Interviewer: How does a nanobody grip a mostly helical surface where charged arginines lie among greasy side chains? That is the problem posed by this DinB family protein from Spirosoma.

The target is: MTPDIPAGVDRLLSRYQAFADQIGPYSEATFREQPPGKWSVAEVVQHLYLSARPVARLVTGPREVLLAWGLAEKPSRSYAQLAVDYEKALDSGVKAPDGMVPRLTDISISRAELMERLLTVYQSVAAGVSGWSPAELDRYQMPHPALGKLTVREMIDFISIHTEHHQRLLPAG

The starting nanobody is: QVQLQESGGGLVQAGGSLRLSCAASGSIFFDDDDGWYRQAPGKQREFVAISFFGETTGAGSVKGRFTISRDNAKNTVYLQMNSLEPEDTAVYYCNVFSDIGFYWGQGTQVTVSA

Predicted starting complex, target first:
Amino acid sequence: MTPDIPAGVDRLLSRYQAFADQIGPYSEATFREQPPGKWSVAEVVQHLYLSARPVARLVTGPREVLLAWGLAEKPSRSYAQLAVDYEKALDSGVKAPDGMVPRLTDISISRAELMERLLTVYQSVAAGVSGWSPAELDRYQMPHPALGKLTVREMIDFISIHTEHHQRLLPAG
Amino acid sequence: QVQLQESGGGLVQAGGSLRLSCAASGSIFFDDDDGWYRQAPGKQREFVAISFFGETTGAGSVKGRFTISRDNAKNTVYLQMNSLEPEDTAVYYCNVFSDIGFYWGQGTQVTVSA
């Protein structure tokens, strides 16, 4: 009998906490300064929010919406394999879609507000899948701009992978 | 108080087009996760279309005839409906996901005559 694997929501919330802990000691200047050719920390926070919000909508909304992309025909990849696939996609030059690019008007609010919006959207993802069976997590899918169609399980794991990716790129504390 | 207001409904002949508008007030922002639903008389509300990562994804029943667009300066989302059929007759609702859940508009009637 194959064991049922729960959604990676504990990891998702732990990745948020690790990310928030790194940002907490930053000066306001470090948080806001935009390095040449790079996003500021504030812009990274907003980017992560924009990336997760559509997922939160789908998992908290009617599941029938997901049928627009059909049901998954392949099993969910492990977290580790999905992380490898994401790194390969980045190496190929994949760029964020326009809707995930932070806008200067979106980041004019305080650091506290930006971080609270990010926490709230990650919590919405966790709450939205709380009633899903392991089988449902592997059955429904949605498109990812860089990775093609991902199961709901994979998309939740992706949010953690994506958070960790951008955390590695933040300035030293 | 956060509110959504649909407009642009009305009577149109089969084959025609309409553009519905959904204007938001308060702290709601339209950010690539807006949706449209409809309810025909005697039926349950059904999914029509969402914007997802910058692209419209629609239910099979609308098969690419409907497109979502937005004007962030006006805090307004649009549903462009083309090649309308009598089966598209329904009250149309916009739907927005915000920080604490879903918000629904009041609805606008679309009637497609044969």

Designer: Arginine offers both a charged tip and a hydrocarbon stem, so several chemistries could fit. All structures here are modelled, and every effect on binding is a computer's judgment of the interface, not a measurement. Numbering runs sequentially along each chain, without an antibody scheme. Each mutant is compared with the template, the best design so far.

Interviewer: What does F29R do in CDR1?

Designer: Predicted binding is unchanged, so it is not kept. Phenylalanine only grazes target Arg53. Arginine forms a salt bridge with target Asp106 but lies against the like-charged Arg103, and the effects may cancel.

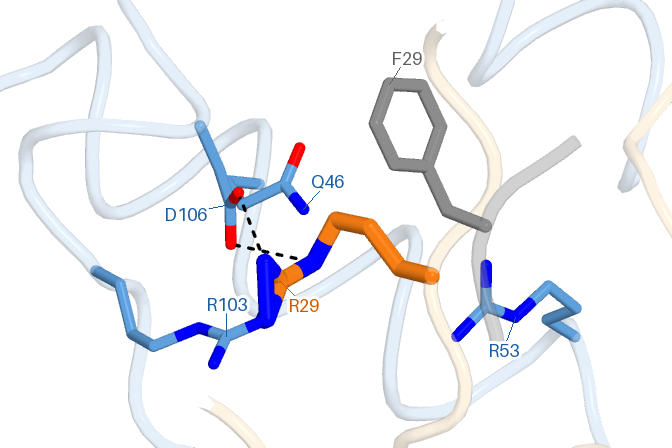
F29R with target Arg53, Arg103 and Asp106; in close-ups, old side chains are gray, new ones orange and target residues blue. Only one of the repeated predictions is pictured each time, with dashes for its possible hydrogen bonds; some don't hold up in repeat predictions, and the text doesn't count them.

Interviewer: And G35A in CDR1 with F102I in CDR3?

Designer: A predicted loss. The Phe102 ring lies across target Arg57, Thr60 and Gly61, whereas isoleucine finds no lasting contact. Position 35 gives up only a faint touch on Arg57, so the missing ring is the likelier cause, though the pair cannot settle that.

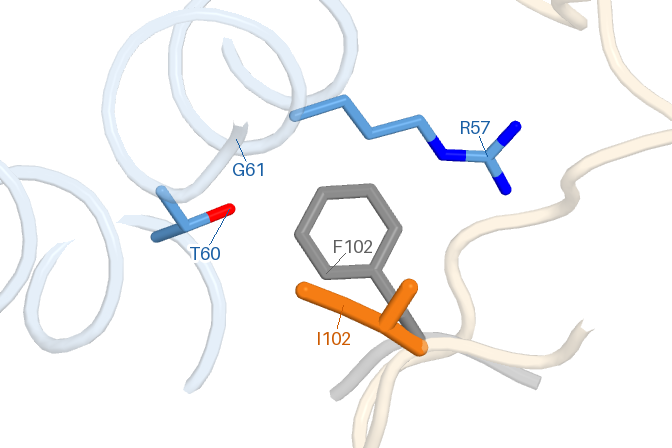
F102I with target Arg57, Thr60 and Gly61.

Interviewer: What about D34A in CDR1 with F102W?

Designer: It underperforms in silico. Position 34 skims target Arg57 either way. Tryptophan hydrogen-bonds to target Thr60 but leaves Gly61, and binder Asp31 and Phe97 lose their bonds to target Arg53. Either change could be responsible.

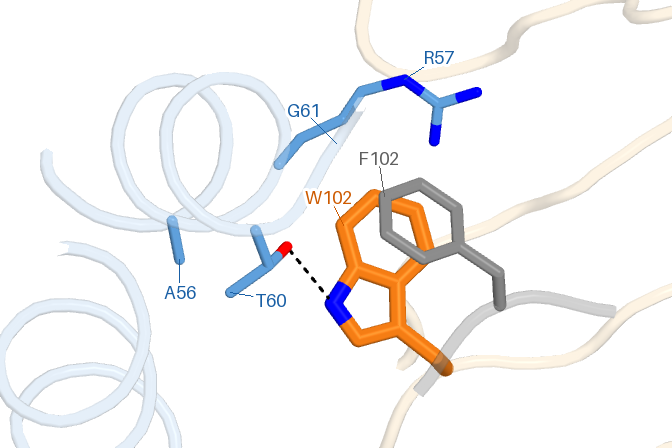
F102W with target Ala56, Arg57, Thr60 and Gly61.

Interviewer: Suppose F53L in CDR2 accompanies F102L?

Designer: Predicted binding is weaker. Binder Phe53 nestles among target Pro54, Met100 and Pro145; leucine shifts to Pro143, His144 and Pro145. Leu102 has no stable contact. With both rings gone, neither can be singled out.

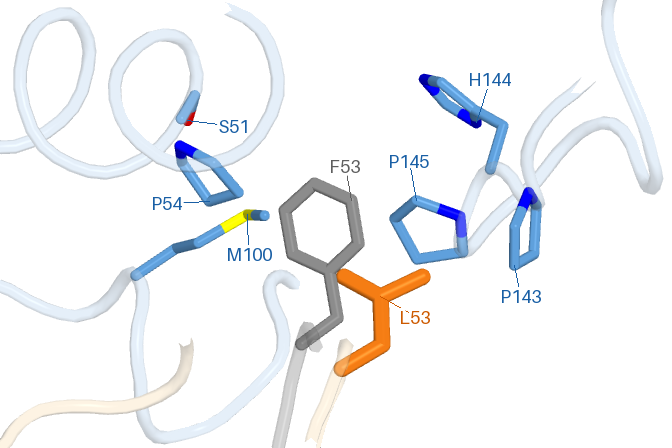
F53L with target Pro54, Met100, Pro143, His144 and Pro145.

Interviewer: How does F97H fare in CDR3?

Designer: It is a large predicted loss. Phe97 rests against target Arg53, Ala56 and Arg57, and its backbone hydrogen-bonds to Arg53. With histidine the model cannot place the binder reliably. A smaller, polar ring may suit those hydrocarbon surfaces poorly.

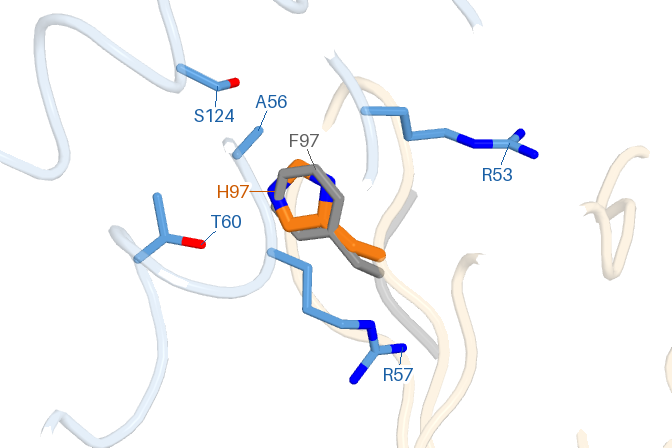
F97H with target Arg53, Ala56 and Arg57.

Interviewer: And D99F with F102Y, both in CDR3?

Designer: Level in silico, so the template stays. Phe99 settles against target Tyr49, Arg117 and Thr120, which aspartate only brushes. Tyr102 still covers target Arg57 and Gly61 and hydrogen-bonds to the Arg57 backbone. The added contacts bring no net benefit.

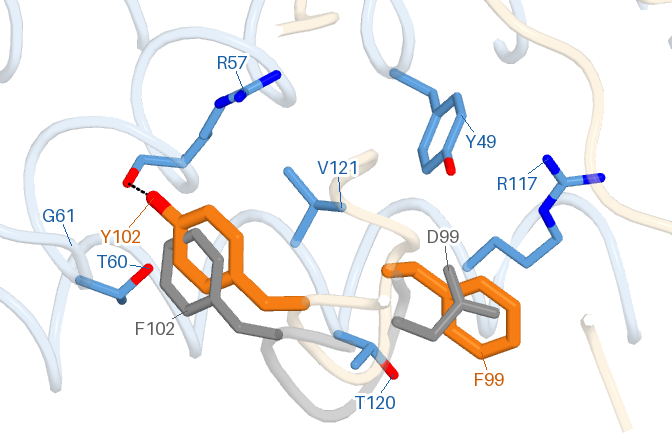
D99F and F102Y with target Tyr49, Arg57, Gly61, Arg117 and Thr120.

Interviewer: What about F102L alone?

Designer: That underperforms in silico. Leucine hardly reaches target Arg57, Thr60 and Gly61, and binder Phe97 loses its backbone bond to target Arg53. Greasiness seems insufficient here; a flat ring probably fits better.

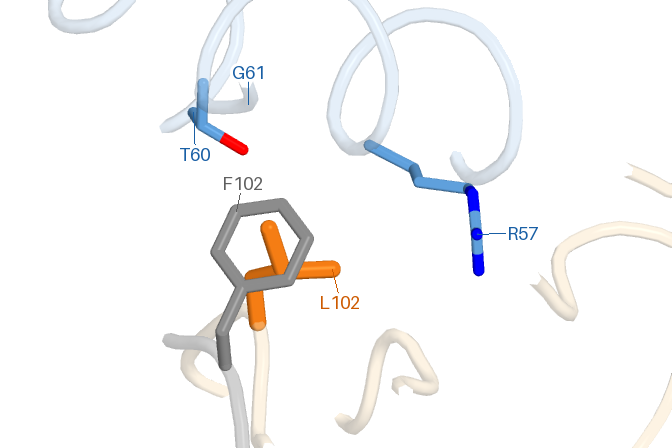
F102L with target Arg57, Thr60 and Gly61.

Interviewer: What happens with V96D in CDR3?

Designer: Predicted binding is much weaker. Valine scarcely meets target Arg53 and Arg57, while aspartate gains a salt bridge to Arg53, so the contacts do not explain it. Perhaps valine supports the loop's base, where a charge is costly.

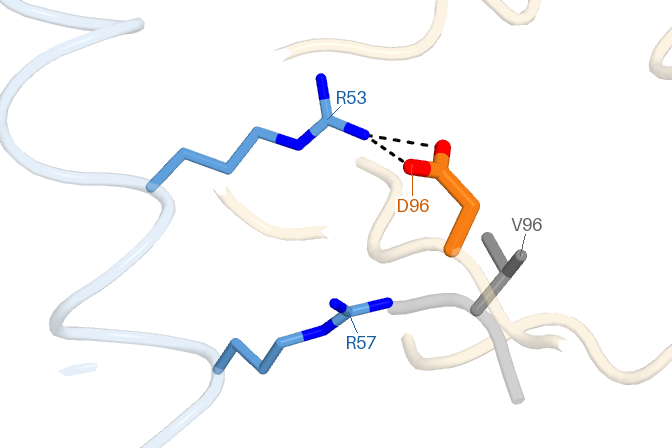
V96D with target Arg53 and Arg57.

Interviewer: And F97G?

Designer: A predicted loss. Without the ring, position 97 makes only glancing contact with target Arg53 and Arg57. Binder Asp33, Ile50 and Phe102 also lose some packing, which new contacts elsewhere apparently cannot offset.

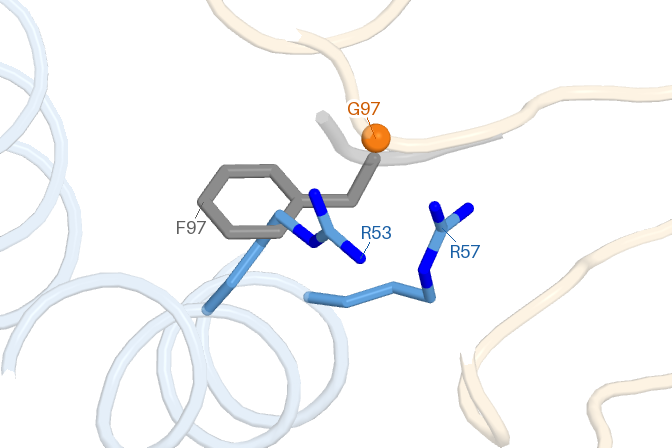
F97G with target Arg53 and Arg57, the old binder overlaid on the new pose.

Interviewer: What does D33A do in CDR1?

Designer: It weakens predicted binding. Alanine keeps the contact with target Pro54 and the backbone bond to Arg57, but loses aspartate's packing and salt bridge with Arg53. That points to the carboxylate as the useful part.

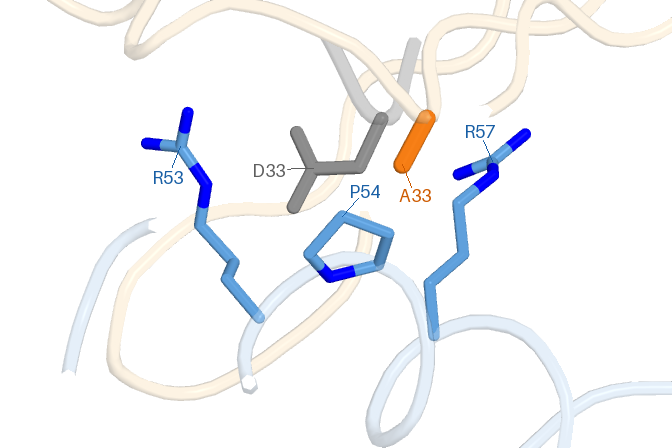
D33A with target Arg53, Pro54 and Arg57.

Interviewer: And I28Y, in the same loop?

Designer: It outperforms in silico and becomes the template. Neither side chain holds a contact, so the effect is presumably indirect. The backbones of binder Asp34 and Ser51 now bond to target Arg57, and binder Phe97 reaches target Thr60, while binder Asp31 and Asn95 lose their bonds to the arginines.

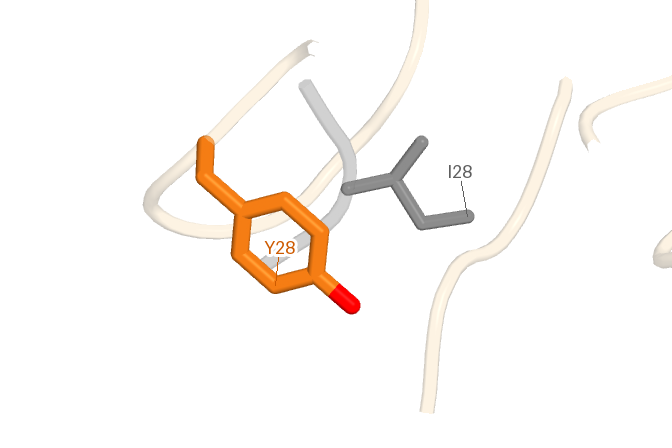
I28Y, the old binder overlaid on the new pose, with no target residue near enough to draw.

Interviewer: How does F102W do by itself on this template?

Designer: Predicted binding is weaker. Tryptophan covers target Arg57 and Gly61 and hydrogen-bonds to Thr60, but binder Phe97 leaves Thr60 and binder Asp99 loses its bonds to target Tyr49 and Arg53. The larger ring may displace its own loop.

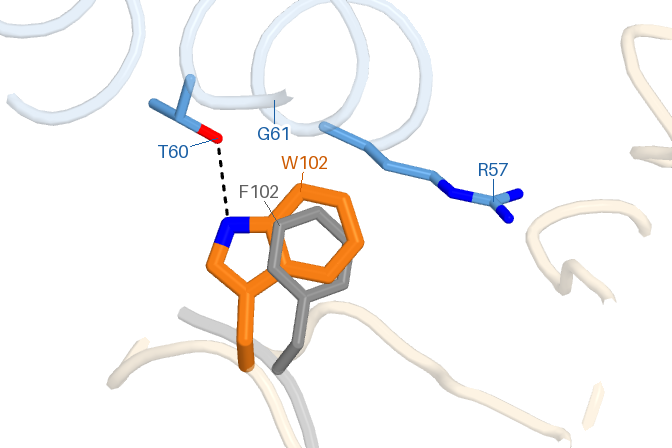
F102W with target Arg57, Thr60 and Gly61.

Interviewer: What about E55I in CDR2?

Designer: No predicted gain or loss, and it is set aside. Neither residue engages the target steadily, and the hydrogen bonds that reshuffle around target Arg53 and Arg57 bring no advantage.

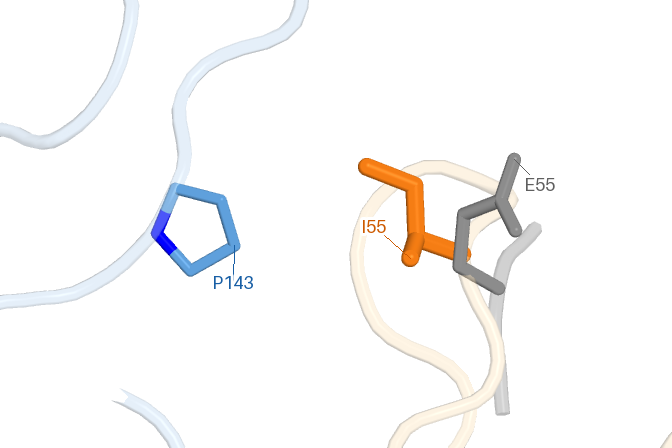
E55I with target Pro143.

Interviewer: And F29Y with F97S?

Designer: This mutant underperforms badly in silico. Tyr29 leans on target Arg103, which phenylalanine only grazes. Ser97 keeps the backbone bond to target Arg53 but none of the ring's packing. The other changes at 97 make serine the main suspect, though it is not isolated.

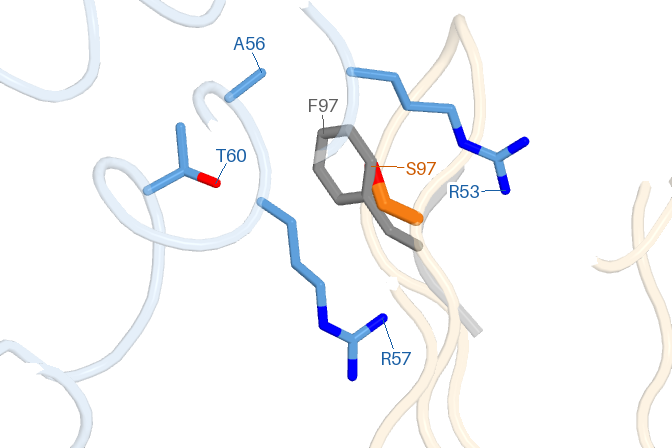
F97S with target Arg53, Ala56, Arg57 and Thr60.

Interviewer: What comes of D31Y with D32N in CDR1?

Designer: Predicted binding is stronger, and both join Tyr28 in the template. Asp31 hydrogen-bonds to the backbone of target Gly99; tyrosine instead lies against target Tyr49, Leu50 and Arg53. Position 32 lets go of target Pro54, which binder Asp33 picks up. Covering that greasy patch plausibly helps, but the credit belongs to the pair.

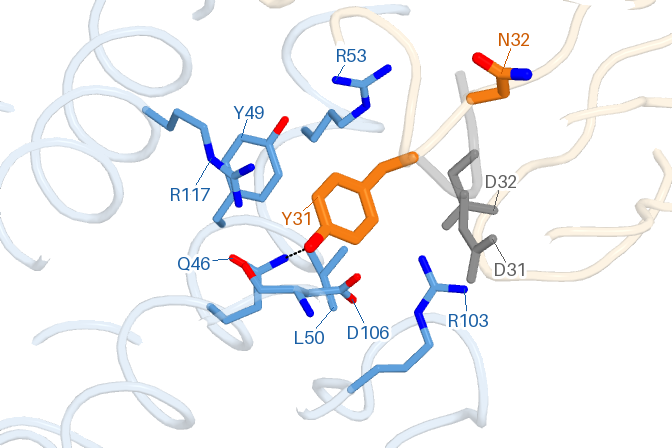
D31Y and D32N with target Tyr49, Leu50 and Arg53, the old binder overlaid on the new pose.

Interviewer: And F97Y?

Designer: A predicted loss. The hydroxyl gains a hydrogen bond to target Ser124, but the ring slips off Arg53 and Thr60, and binder Asp99 loses its salt bridge to Arg53. Accommodating the polar tip seems to cost more than it returns.

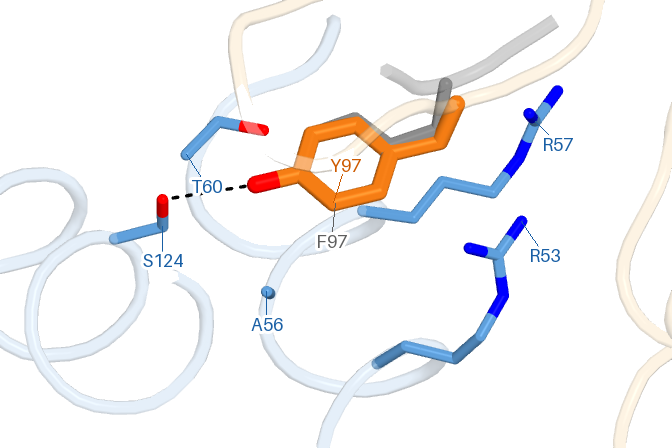
F97Y with target Arg53, Ala56, Arg57, Thr60 and Ser124.

Interviewer: What about Y31L with D99E?

Designer: Predicted binding holds steady, so the template stands. Leu31 retains only target Leu50. Glu99 keeps the hydrogen bonds to target Tyr49 and Ser124, trading the Arg53 salt bridge for contact with Arg117 and Thr120. These shifts may balance.

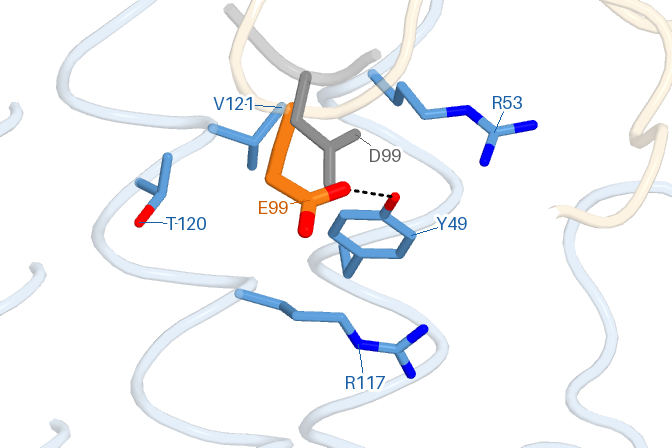
D99E with target Tyr49, Arg53, Arg117, Thr120 and Val121.

Interviewer: And Y31L with D33W?

Designer: The predicted loss is large. The binder shifts, Leu31 only skims target Arg53, and Trp33 scarcely meets Arg57. The salt bridge from position 33 goes, as does binder Phe97's hold on Arg53. Since Y31L is tolerated alongside D99E, the bulky, uncharged tryptophan is the likelier cause.

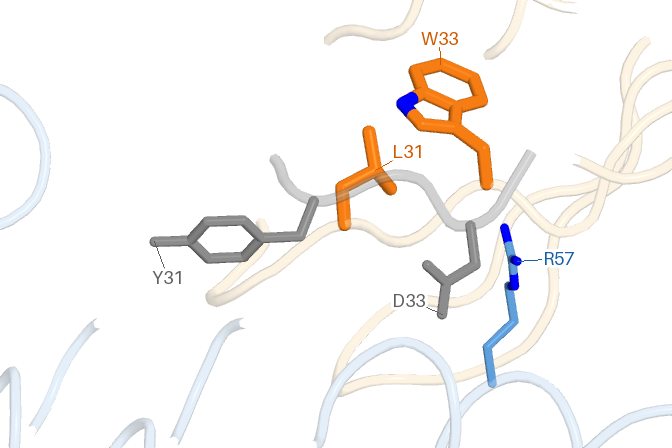
Y31L and D33W with target Arg57, the old binder overlaid on the new pose.

Interviewer: Which design comes out best overall?

Designer: The one carrying I28Y, D31Y and D32N. Its predicted binding is much stronger than the starting nanobody's, with a confidently modelled interface.

Its sequence is: QVQLQESGGGLVQAGGSLRLSCAASGSYFFYNDDGWYRQAPGKQREFVAISFFGETTGAGSVKGRFTISRDNAKNTVYLQMNSLEPEDTAVYYCNVFSDIGFYWGQGTQVTVSA

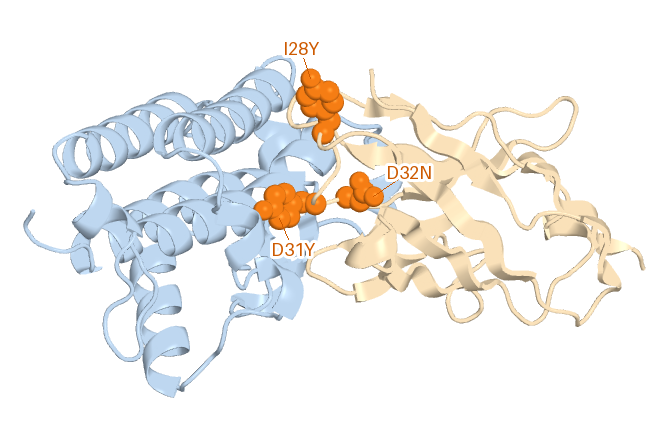
The final complex, target pale blue and binder pale orange, with side chains that differ from the start as orange spheres.

Interviewer: So what does this target want from a binder?

Designer: The predictions favor surrounding target Arg53 and Arg57 with both charge and flat hydrocarbon. On the binder, that means aspartate at 33 for the salt bridge and phenylalanine at 97 and 102 against the helix. Tyrosine at 102 is tolerated alongside D99F. In CDR1 they favor Tyr28, apparently indirectly, and Tyr31 together with Asn32.

Binder Phe52 and Phe53 cover the hydrophobic patch around target Pro54, while binder Phe47 and Ile50 meet target Val65, though none of these is changed alone. Binder positions 29, 55 and 99 look more permissive.

The predictions argue against a small or polar residue at 97, aliphatic side chains or tryptophan at 102, aspartate at 96, and losing the acid at 33. They also caution against buying a new hydrogen bond or salt bridge at the expense of existing packing.